The target is a DUF2442 domain-containing protein from Kaistia, possibly one domain of a larger protein. Its binding site is a strand surface flanked by loops and a short stretch of helix, and the binder is a helical minibinder of 75 residues.

Target sequence: MPQTAVTPDPRAIDVFVTEDMLLVGFADGRELSVPLAWSAKLLAGSEAARANCAILDEGARLSWPDLDEEIEVASLLRTR

Starting binder: RSLKELIEEARRLFRRYFGKYGDAARIVLEAFESYLEAFARELEEEEEEEYNAKYLIERAMFIFYRRIKRLARAQ

Folding the sequences together gives this model.
Amino acid sequence: MPQTAVTPDPRAIDVFVTEDMLLVGFADGRELSVPLAWSAKLLAGSEAARANCAILDEGARLSWPDLDEEIEVASLLRTR
Amino acid sequence: RSLKELIEEARRLFRRYFGKYGDAARIVLEAFESYLEAFARELEEEEEEEYNAKYLIERAMFIFYRRIKRLARAQ
Repeated sequence: MPQTAVTPDPRAIDVFVTEDMLLVGFADGRELSVPLAWSAKLLAGSEAARANCAILDEGARLSWPDLDEEIEVASLLRTR
Repeated sequence: RSLKELIEEARRLFRRYFGKYGDAARIVLEAFESYLEAFARELEEEEEEEYNAKYLIERAMFIFYRRIKRLARAQ
């Protein structure tokens, strides 16, 4: 039964990186967690570099300029 | 690694993200530290595995981080 009161909104609005997890919060309140090993550049980065993340393209893309890493949010959703 | 060490690491990481938000963050940080102390007592009583404890702490950090960001944007 696909009736809901909430329209899905998969735009990323929050990003939080730990030594072993990438955590993404979406505009519709959902959260996604992905092992940090998913990205070798994030895994190899310093704590400060991992924390320096820009959310671009209205929540569709994540960028870590200090690590030269960019991730499309859609690809995170496909890994589930 | 001990639960105490995991919590100290979580505090360091949290301050790194949250230091950008000034006074709004201070109020939420106090609430977060109270939550961590209560949470640590519960985990010690249940003797949770280090992996499970780490995951739960990281989730709590993210929840509080999102709240700090929302408070900062409201100003």

All structures and effects described here are model predictions, and none has been checked by experiment. Each mutant is made from, and compared with, the working design, meaning the best one so far. Residues belong to the binder unless marked as the target's.

## Mutant 1

What does E9->I + L13->N + M61->I do? In helix 1, E9 lies near the like-charged target E19, and L13 rests against target F16, T18 and E47. M61, in helix 3, also touches target F16.

Result: Computed binding goes down, and the model finds no reliable placement. Polar asparagine may suit the nonpolar contact at 13 poorly, though any of the changes could contribute.

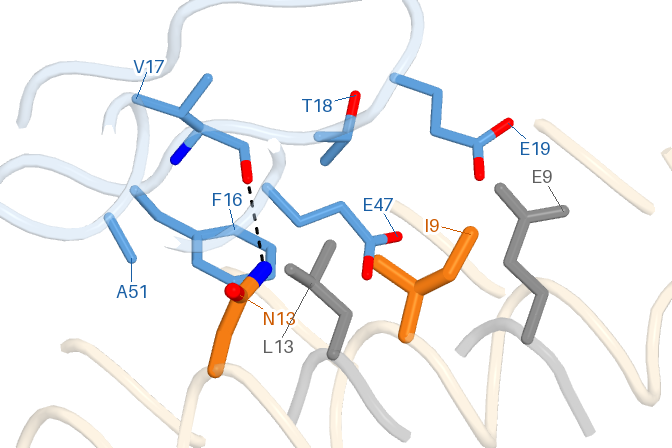
L13->N and E9->I near target F16, T18, E19 and E47, with old side chains gray, new ones orange and target residues blue. Dashes in these pictures mark polar contacts in a single prediction; some don't hold up in repeat predictions, and the text doesn't count them.

## Mutant 2

How does E9->Q + Y17->A fare? E9 neighbors target E19. Y17, in helix 1, lies against target F16 and A51 and hydrogen-bonds to the target's V17 backbone.

Result: The pair is predicted to weaken binding, leaving the pose uncertain. Losing tyrosine's ring and hydroxyl plausibly outweighs any relief of charge repulsion.

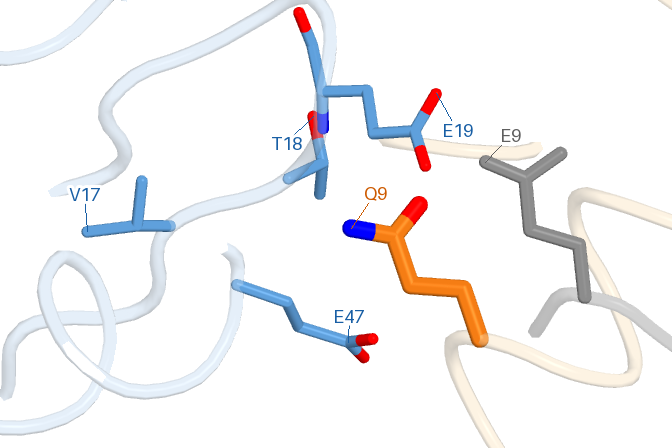
E9->Q near target T18 and E19.

## Mutant 3

What follows from E58->D? This helix 3 glutamate touches and hydrogen-bonds to target T18, close to the acidic target D20.

Result: Computed binding rises sharply, and D58 enters the working design. It keeps those interactions, and both it and Y55 now touch target M21, although K54 loses its salt bridge to target E19. The shorter side chain may let the helix sit more snugly.

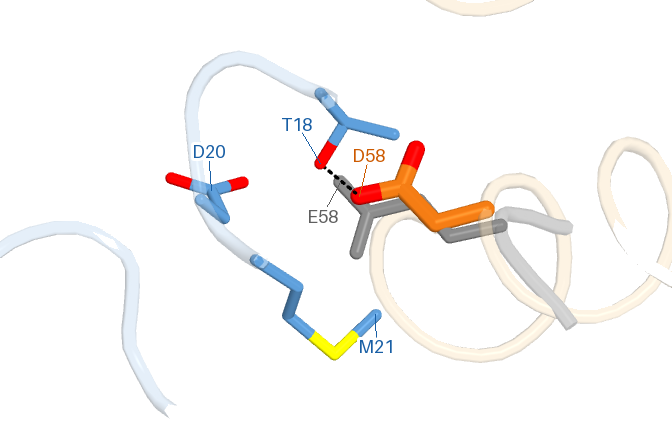
E58->D beside target T18, D20 and M21.

## Mutant 4

What about L13->S + F62->L + R66->Q? L13 touches target F16, T18 and E47. In helix 3, F62 covers target D14, F16, L23, V24, G25 and E31, while R66 forms salt bridges with target D14 and E31.

Result: By the model, this mutant is far less likely to bind, and no dependable pose emerges. Two nonpolar side chains shrink and a charge disappears, so the cause may be shared.

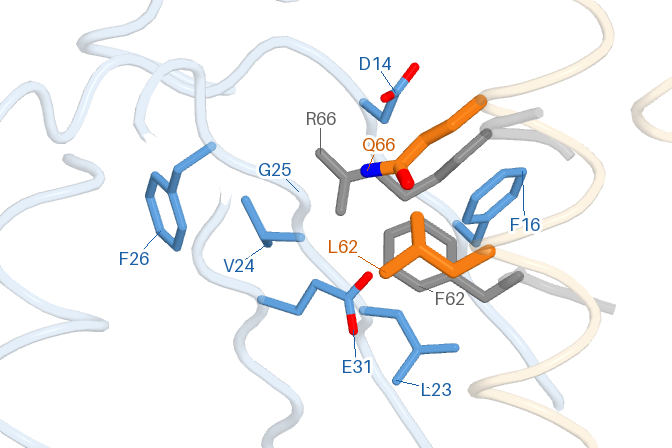
F62->L and R66->Q over target D14, F16, L23 and E31.

## Mutant 5

What happens with R16->I + R59->Q + R66->K? R16, in helix 1, lies along target E47, A48 and A51, pairing with the glutamate. In helix 3, R59 pairs with target E31. R66 bridges target D14 and E31 and hydrogen-bonds to the target's F26 backbone.

Result: The combination is predicted to strengthen binding, and all three changes are kept. I16 touches target E47, Q59 only grazes the target, and K66 touches target D14 while pairing with target E31. Several salt bridges are gone, so the contacts do not explain the gain.

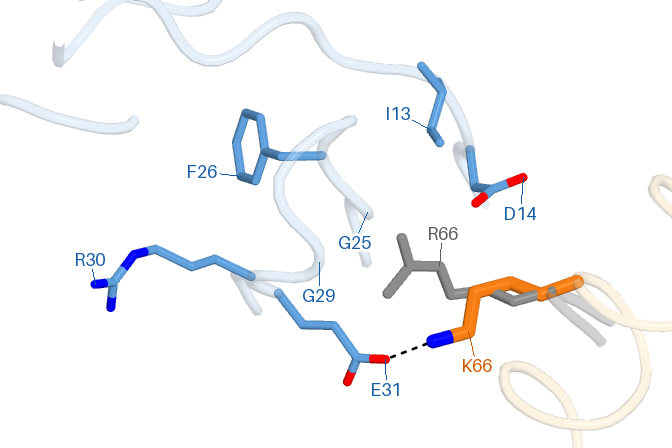
R66->K near target D14, F26 and E31.

## Mutant 6

What does the reversal D58->E do? D58 touches and hydrogen-bonds to target T18.

Result: Computed binding goes down. E58 keeps the hydrogen bond, but Y55 leaves target M21 and K54 no longer rests on target D20. With the charge unchanged, side-chain length is the likely cause.

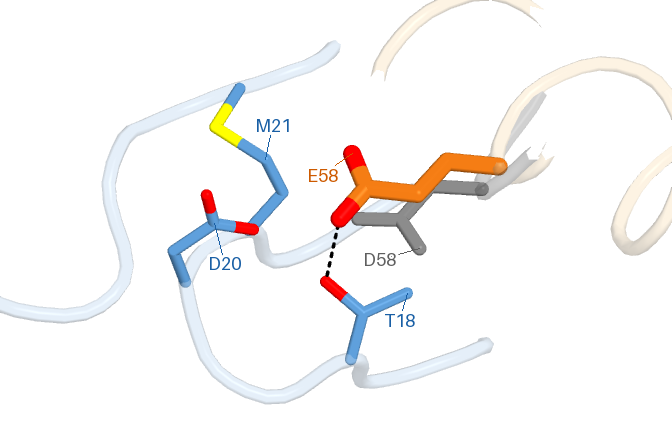
D58->E beside target T18, D20 and M21.

## Mutant 7

How does Y17->F + F62->Y + Y65->W fare? All three original rings touch target F16, with Y65 approaching from helix 3. Y17 also bonds to the target's V17 backbone.

Result: Predicted binding weakens greatly, with no trustworthy pose. Staying aromatic is not enough: position 17 loses its hydroxyl, and the larger rings at 62 and 65 may crowd the surface.

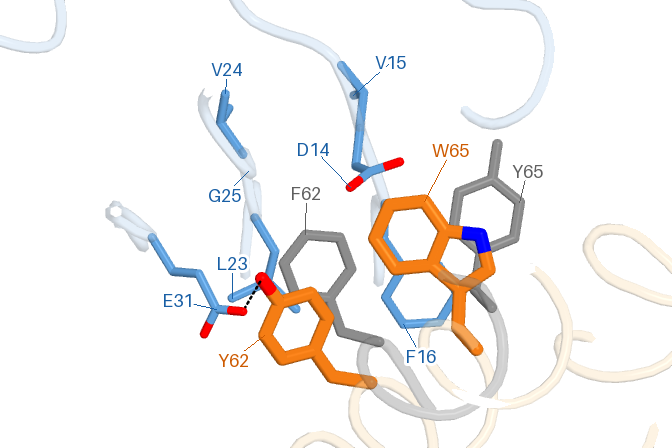
F62->Y and Y65->W around target D14, F16 and L23.

## Mutant 8

What comes of E9->R + E45->R? E9 sits near target E19, while E45, in helix 2, has no lasting target contact.

Result: The model rates this mutant less likely to bind. R9 forms a salt bridge with target E19, but L13 loses target F16 and K54 loses packing against target E19 and D20. The new charge pair may come at the expense of fit.

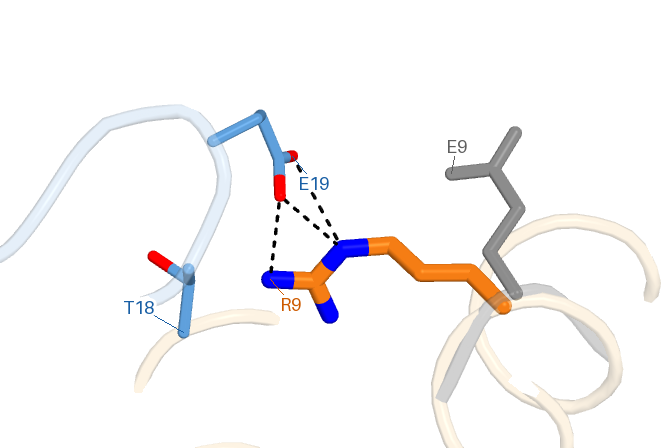
E9->R beside target T18 and E19.

## Mutant 9

What does R12->E + F62->N + K66->I do? R12, in helix 1, pairs with target E47, F62 spans the target's strands, and K66 pairs with target E31.

Result: Computed binding falls steeply, and the binder cannot be placed with confidence. Removing the central ring and two positive charges that face acids offers several likely causes.

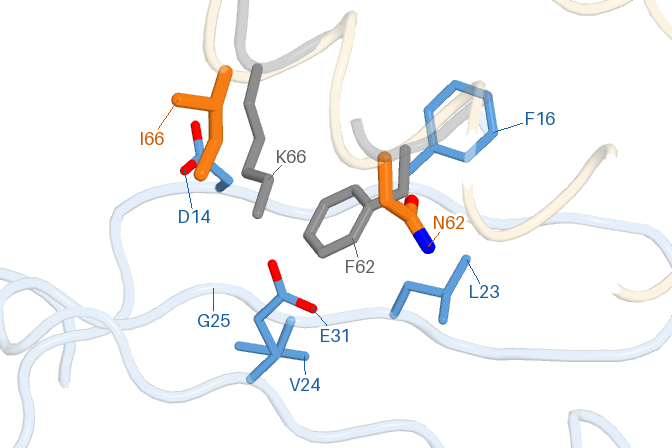
F62->N and K66->I, overlaid on the earlier pose, near target D14, F16, L23 and E31.

## Mutant 10

What about I16->R + Y65->W? I16 touches target E47, and Y65 rests on target F16.

Result: These changes are predicted to weaken binding greatly. R16 regains its original contacts, including the salt bridge, and W65 reaches target D14, V15 and F16. The added contacts do not explain the loss. Tryptophan is a suspect, since mutant 7 also carries it, but it is never tested alone.

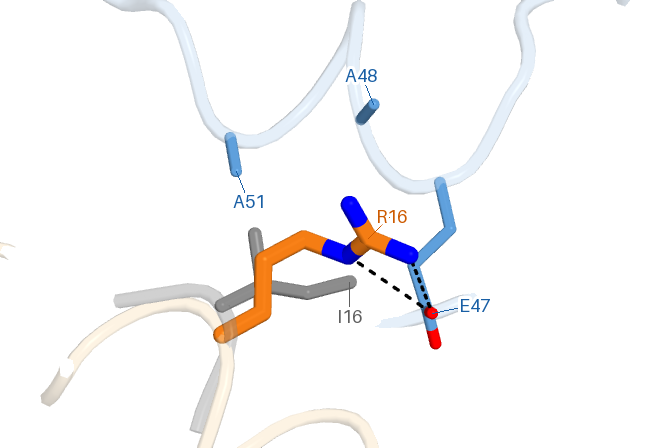
I16->R along target E47, A48 and A51.

## Mutant 11

What follows from Y17->N + K54->S + M61->Q? Y17 touches target F16 and A51 and bonds to the target backbone. K54, in helix 3, touches target E19 and pairs with target D20. M61 lies on target F16.

Result: Computed binding drops. N17 and Q61 still touch target F16, and S54 hydrogen-bonds to target D20, but position 17 loses its other contacts. Asparagine is probably too short to replace tyrosine.

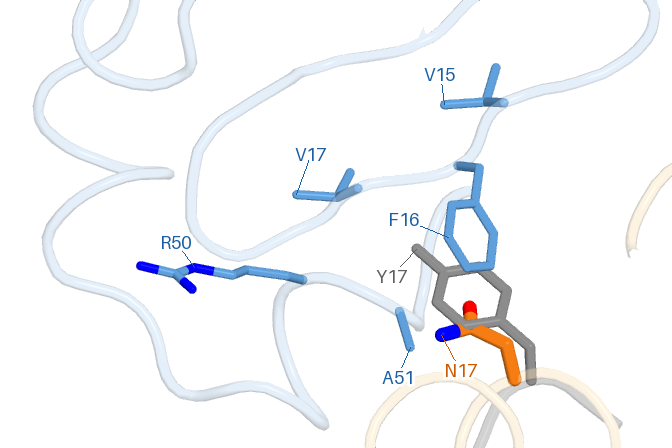
Y17->N near target F16, V17 and A51.

## Mutant 12

How does L13->I + I68->L fare? L13 meets target F16, T18 and E47, while I68, in helix 3, makes no sustained target contact.

Result: By the model, the mutant is more likely to bind, and it becomes the working design. I13 keeps the same partners, while E9 settles against target E19 and R12 against target E47. Isoleucine's branching may seat helix 1 better, or L68, still clear of the target, may help the fold.

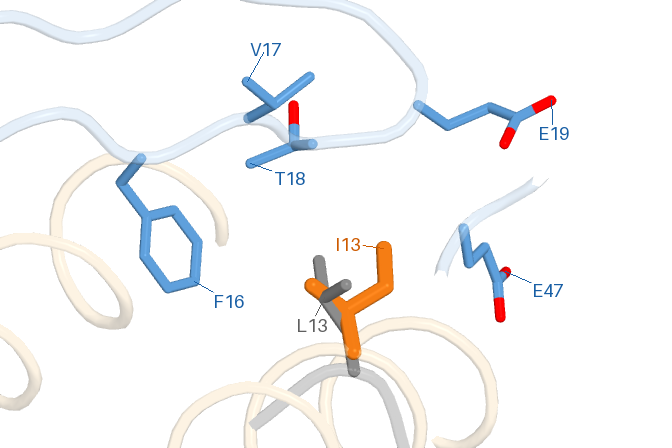
L13->I against target F16, T18 and E47.

## Mutant 13

What happens with Y17->N + K54->S + D58->E? Y17 bonds to the target's V17 backbone, K54 pairs with target D20, and D58 bonds to target T18.

Result: Computed binding goes down sharply. N17 merely brushes target A51, and S54 has no stable contact. E58 keeps its hydrogen bond and touches target M21, so touching that methionine does not ensure a gain. Losses at 17 and 54 probably add to the cost of glutamate seen in mutant 6.

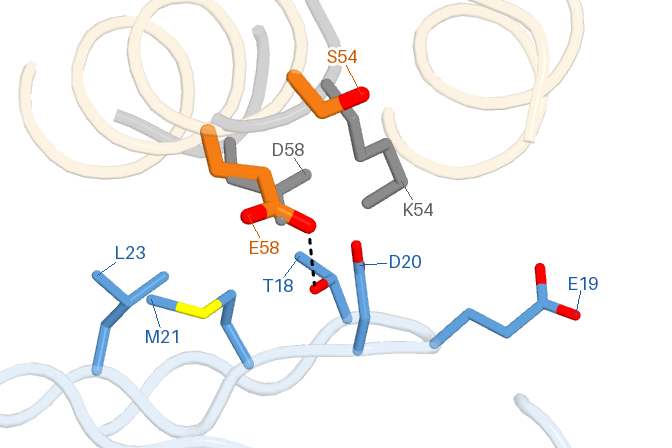
D58->E and K54->S near target T18, D20 and M21.

## Mutant 14

What does E9->R + F62->M + R73->L do? E9 touches target E19, F62 covers the strands, and R73, in helix 3, just grazes target I13.

Result: The set is predicted to weaken binding. R9 pairs with target E19, L73 stays clear of the target, and M62 retains only target F16 and L23. D58 also loses its hydrogen bond. A flexible methionine seems a poor substitute for a broad, flat ring.

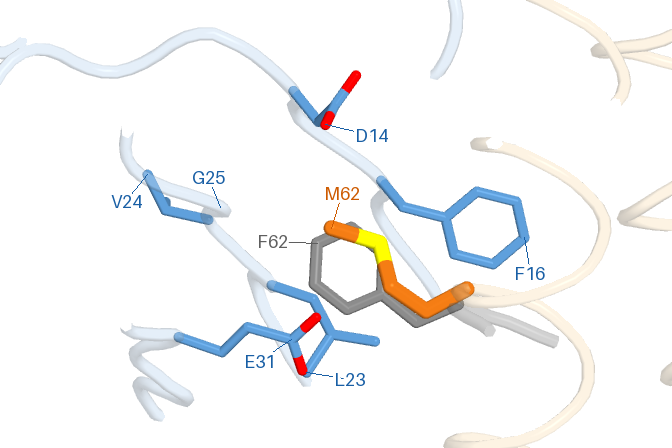
F62->M over target F16, L23 and G25.

## Mutant 15

What about R12->Q + M61->K + F62->I? R12 pairs with target E47, M61 touches target F16 and T18, and F62 lies across the strands.

Result: The model finds binding much less likely and gives no firm pose. A charge beside target F16, a smaller side chain at 62 and a lost salt bridge could each contribute.

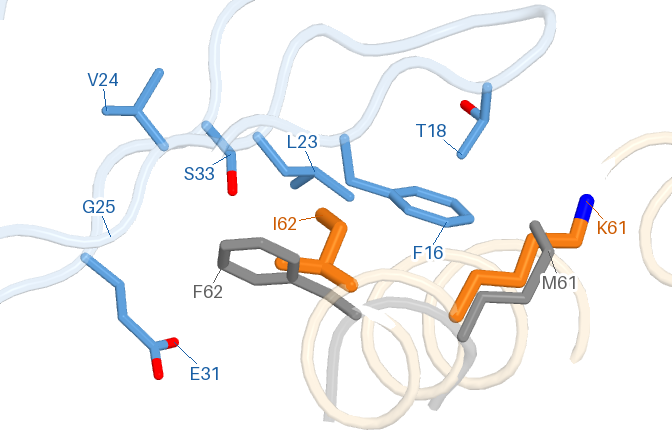
F62->I and M61->K, overlaid on the earlier pose, near target F16, T18 and L23.

## Mutant 16

How does E9->R + K66->Y + K69->W fare? E9 touches target E19, and K66 pairs with target E31. K69, in helix 3, pairs with target D14 and hydrogen-bonds to the target's I13 backbone.

Result: Predicted binding suffers a large drop, and the placement is uncertain. Bulky, uncharged rings probably suit this acidic patch less well than lysines do.

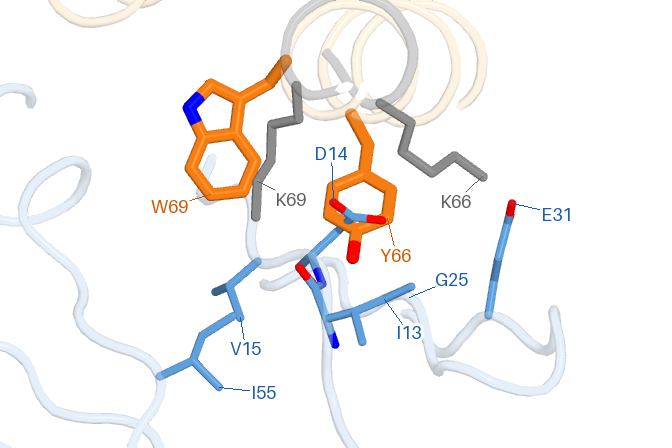
K66->Y and K69->W, overlaid on the earlier pose, near target I13, D14 and E31.

## Mutant 17

What comes of I16->L? In the working design, I16 rests against target E47 and A48.

Result: Computed binding goes down, although L16 keeps both contacts and adds target A51. The two side chains are isomers, so shape appears to matter more than extra reach.

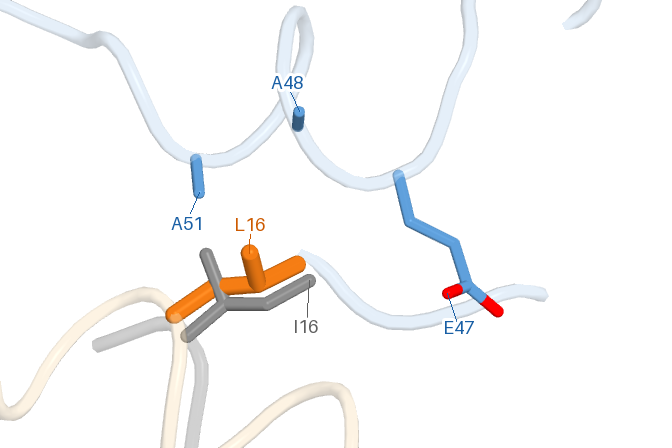
I16->L along target E47, A48 and A51.

## Mutant 18

What follows from Y17->N + Y35->R + R73->A? Y17 touches target F16 and A51 and bonds to the target backbone. Y35, in helix 2, has no regular target contact, and R73 only skims target I13.

Result: The changes are predicted to weaken binding greatly. N17 holds only target F16, and neither R35 nor A73 engages the target. Losing Y17 is the likeliest cause, though R35 could disturb the binder's fold.

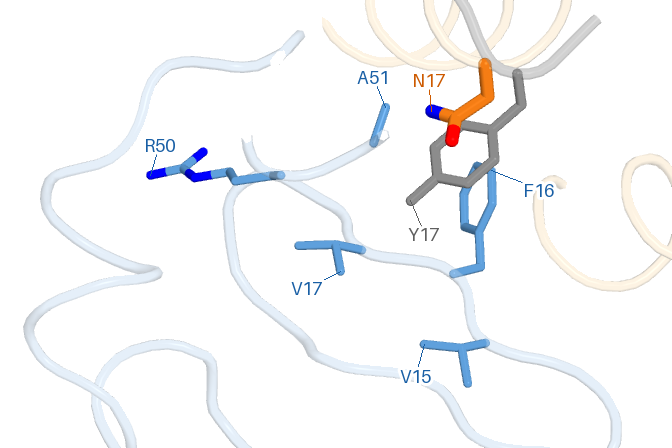
Y17->N near target F16, V17 and A51.

## What this target wants

The best design is mutant 12, which carries L13->I + R16->I + E58->D + R59->Q + R66->K + I68->L. Its predicted binding is far better than the starting design's, and its modelled interface is confident.

Final binder: RSLKELIEEARRIFRIYFGKYGDAARIVLEAFESYLEAFARELEEEEEEEYNAKYLIDQAMFIFYKRLKRLARAQ

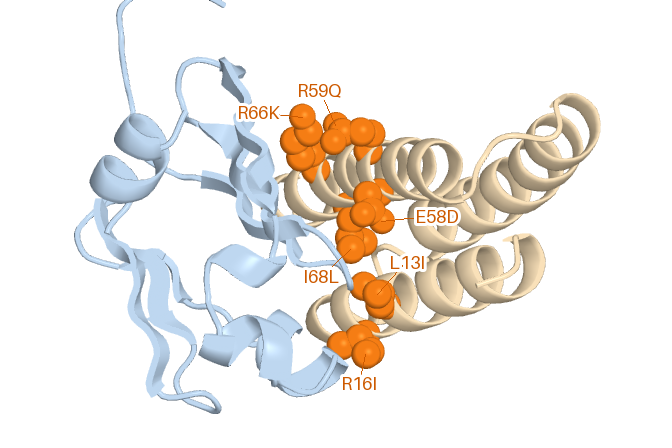
The final complex, with the target pale blue, the binder pale orange and side chains that differ from the start as orange spheres.

The predictions favor nonpolar and aromatic side chains around target F16: I13, Y17, M61, F62 and Y65. Phenylalanine at 62 covers the strands, and tyrosine at 17 adds a bond to the target backbone. Every mutant replacing either fares worse, though always alongside other changes.

Around this center, the model favors positive charges facing the target's acids: R12 at target E47, K54 at target D20, K66 at target E31 and K69 at target D14. The clearest preferences come from single changes: aspartate over glutamate at 58, beside target T18, and isoleucine over leucine at 16, against the target's helix.

The predictions argue against small or polar replacements around target F16, larger rings at 62 and 65, and aromatics in place of the lysines at 66 and 69. They also discourage adding contacts for their own sake, since arginine at 9 can form a salt bridge yet appears only in mutants with weaker computed binding.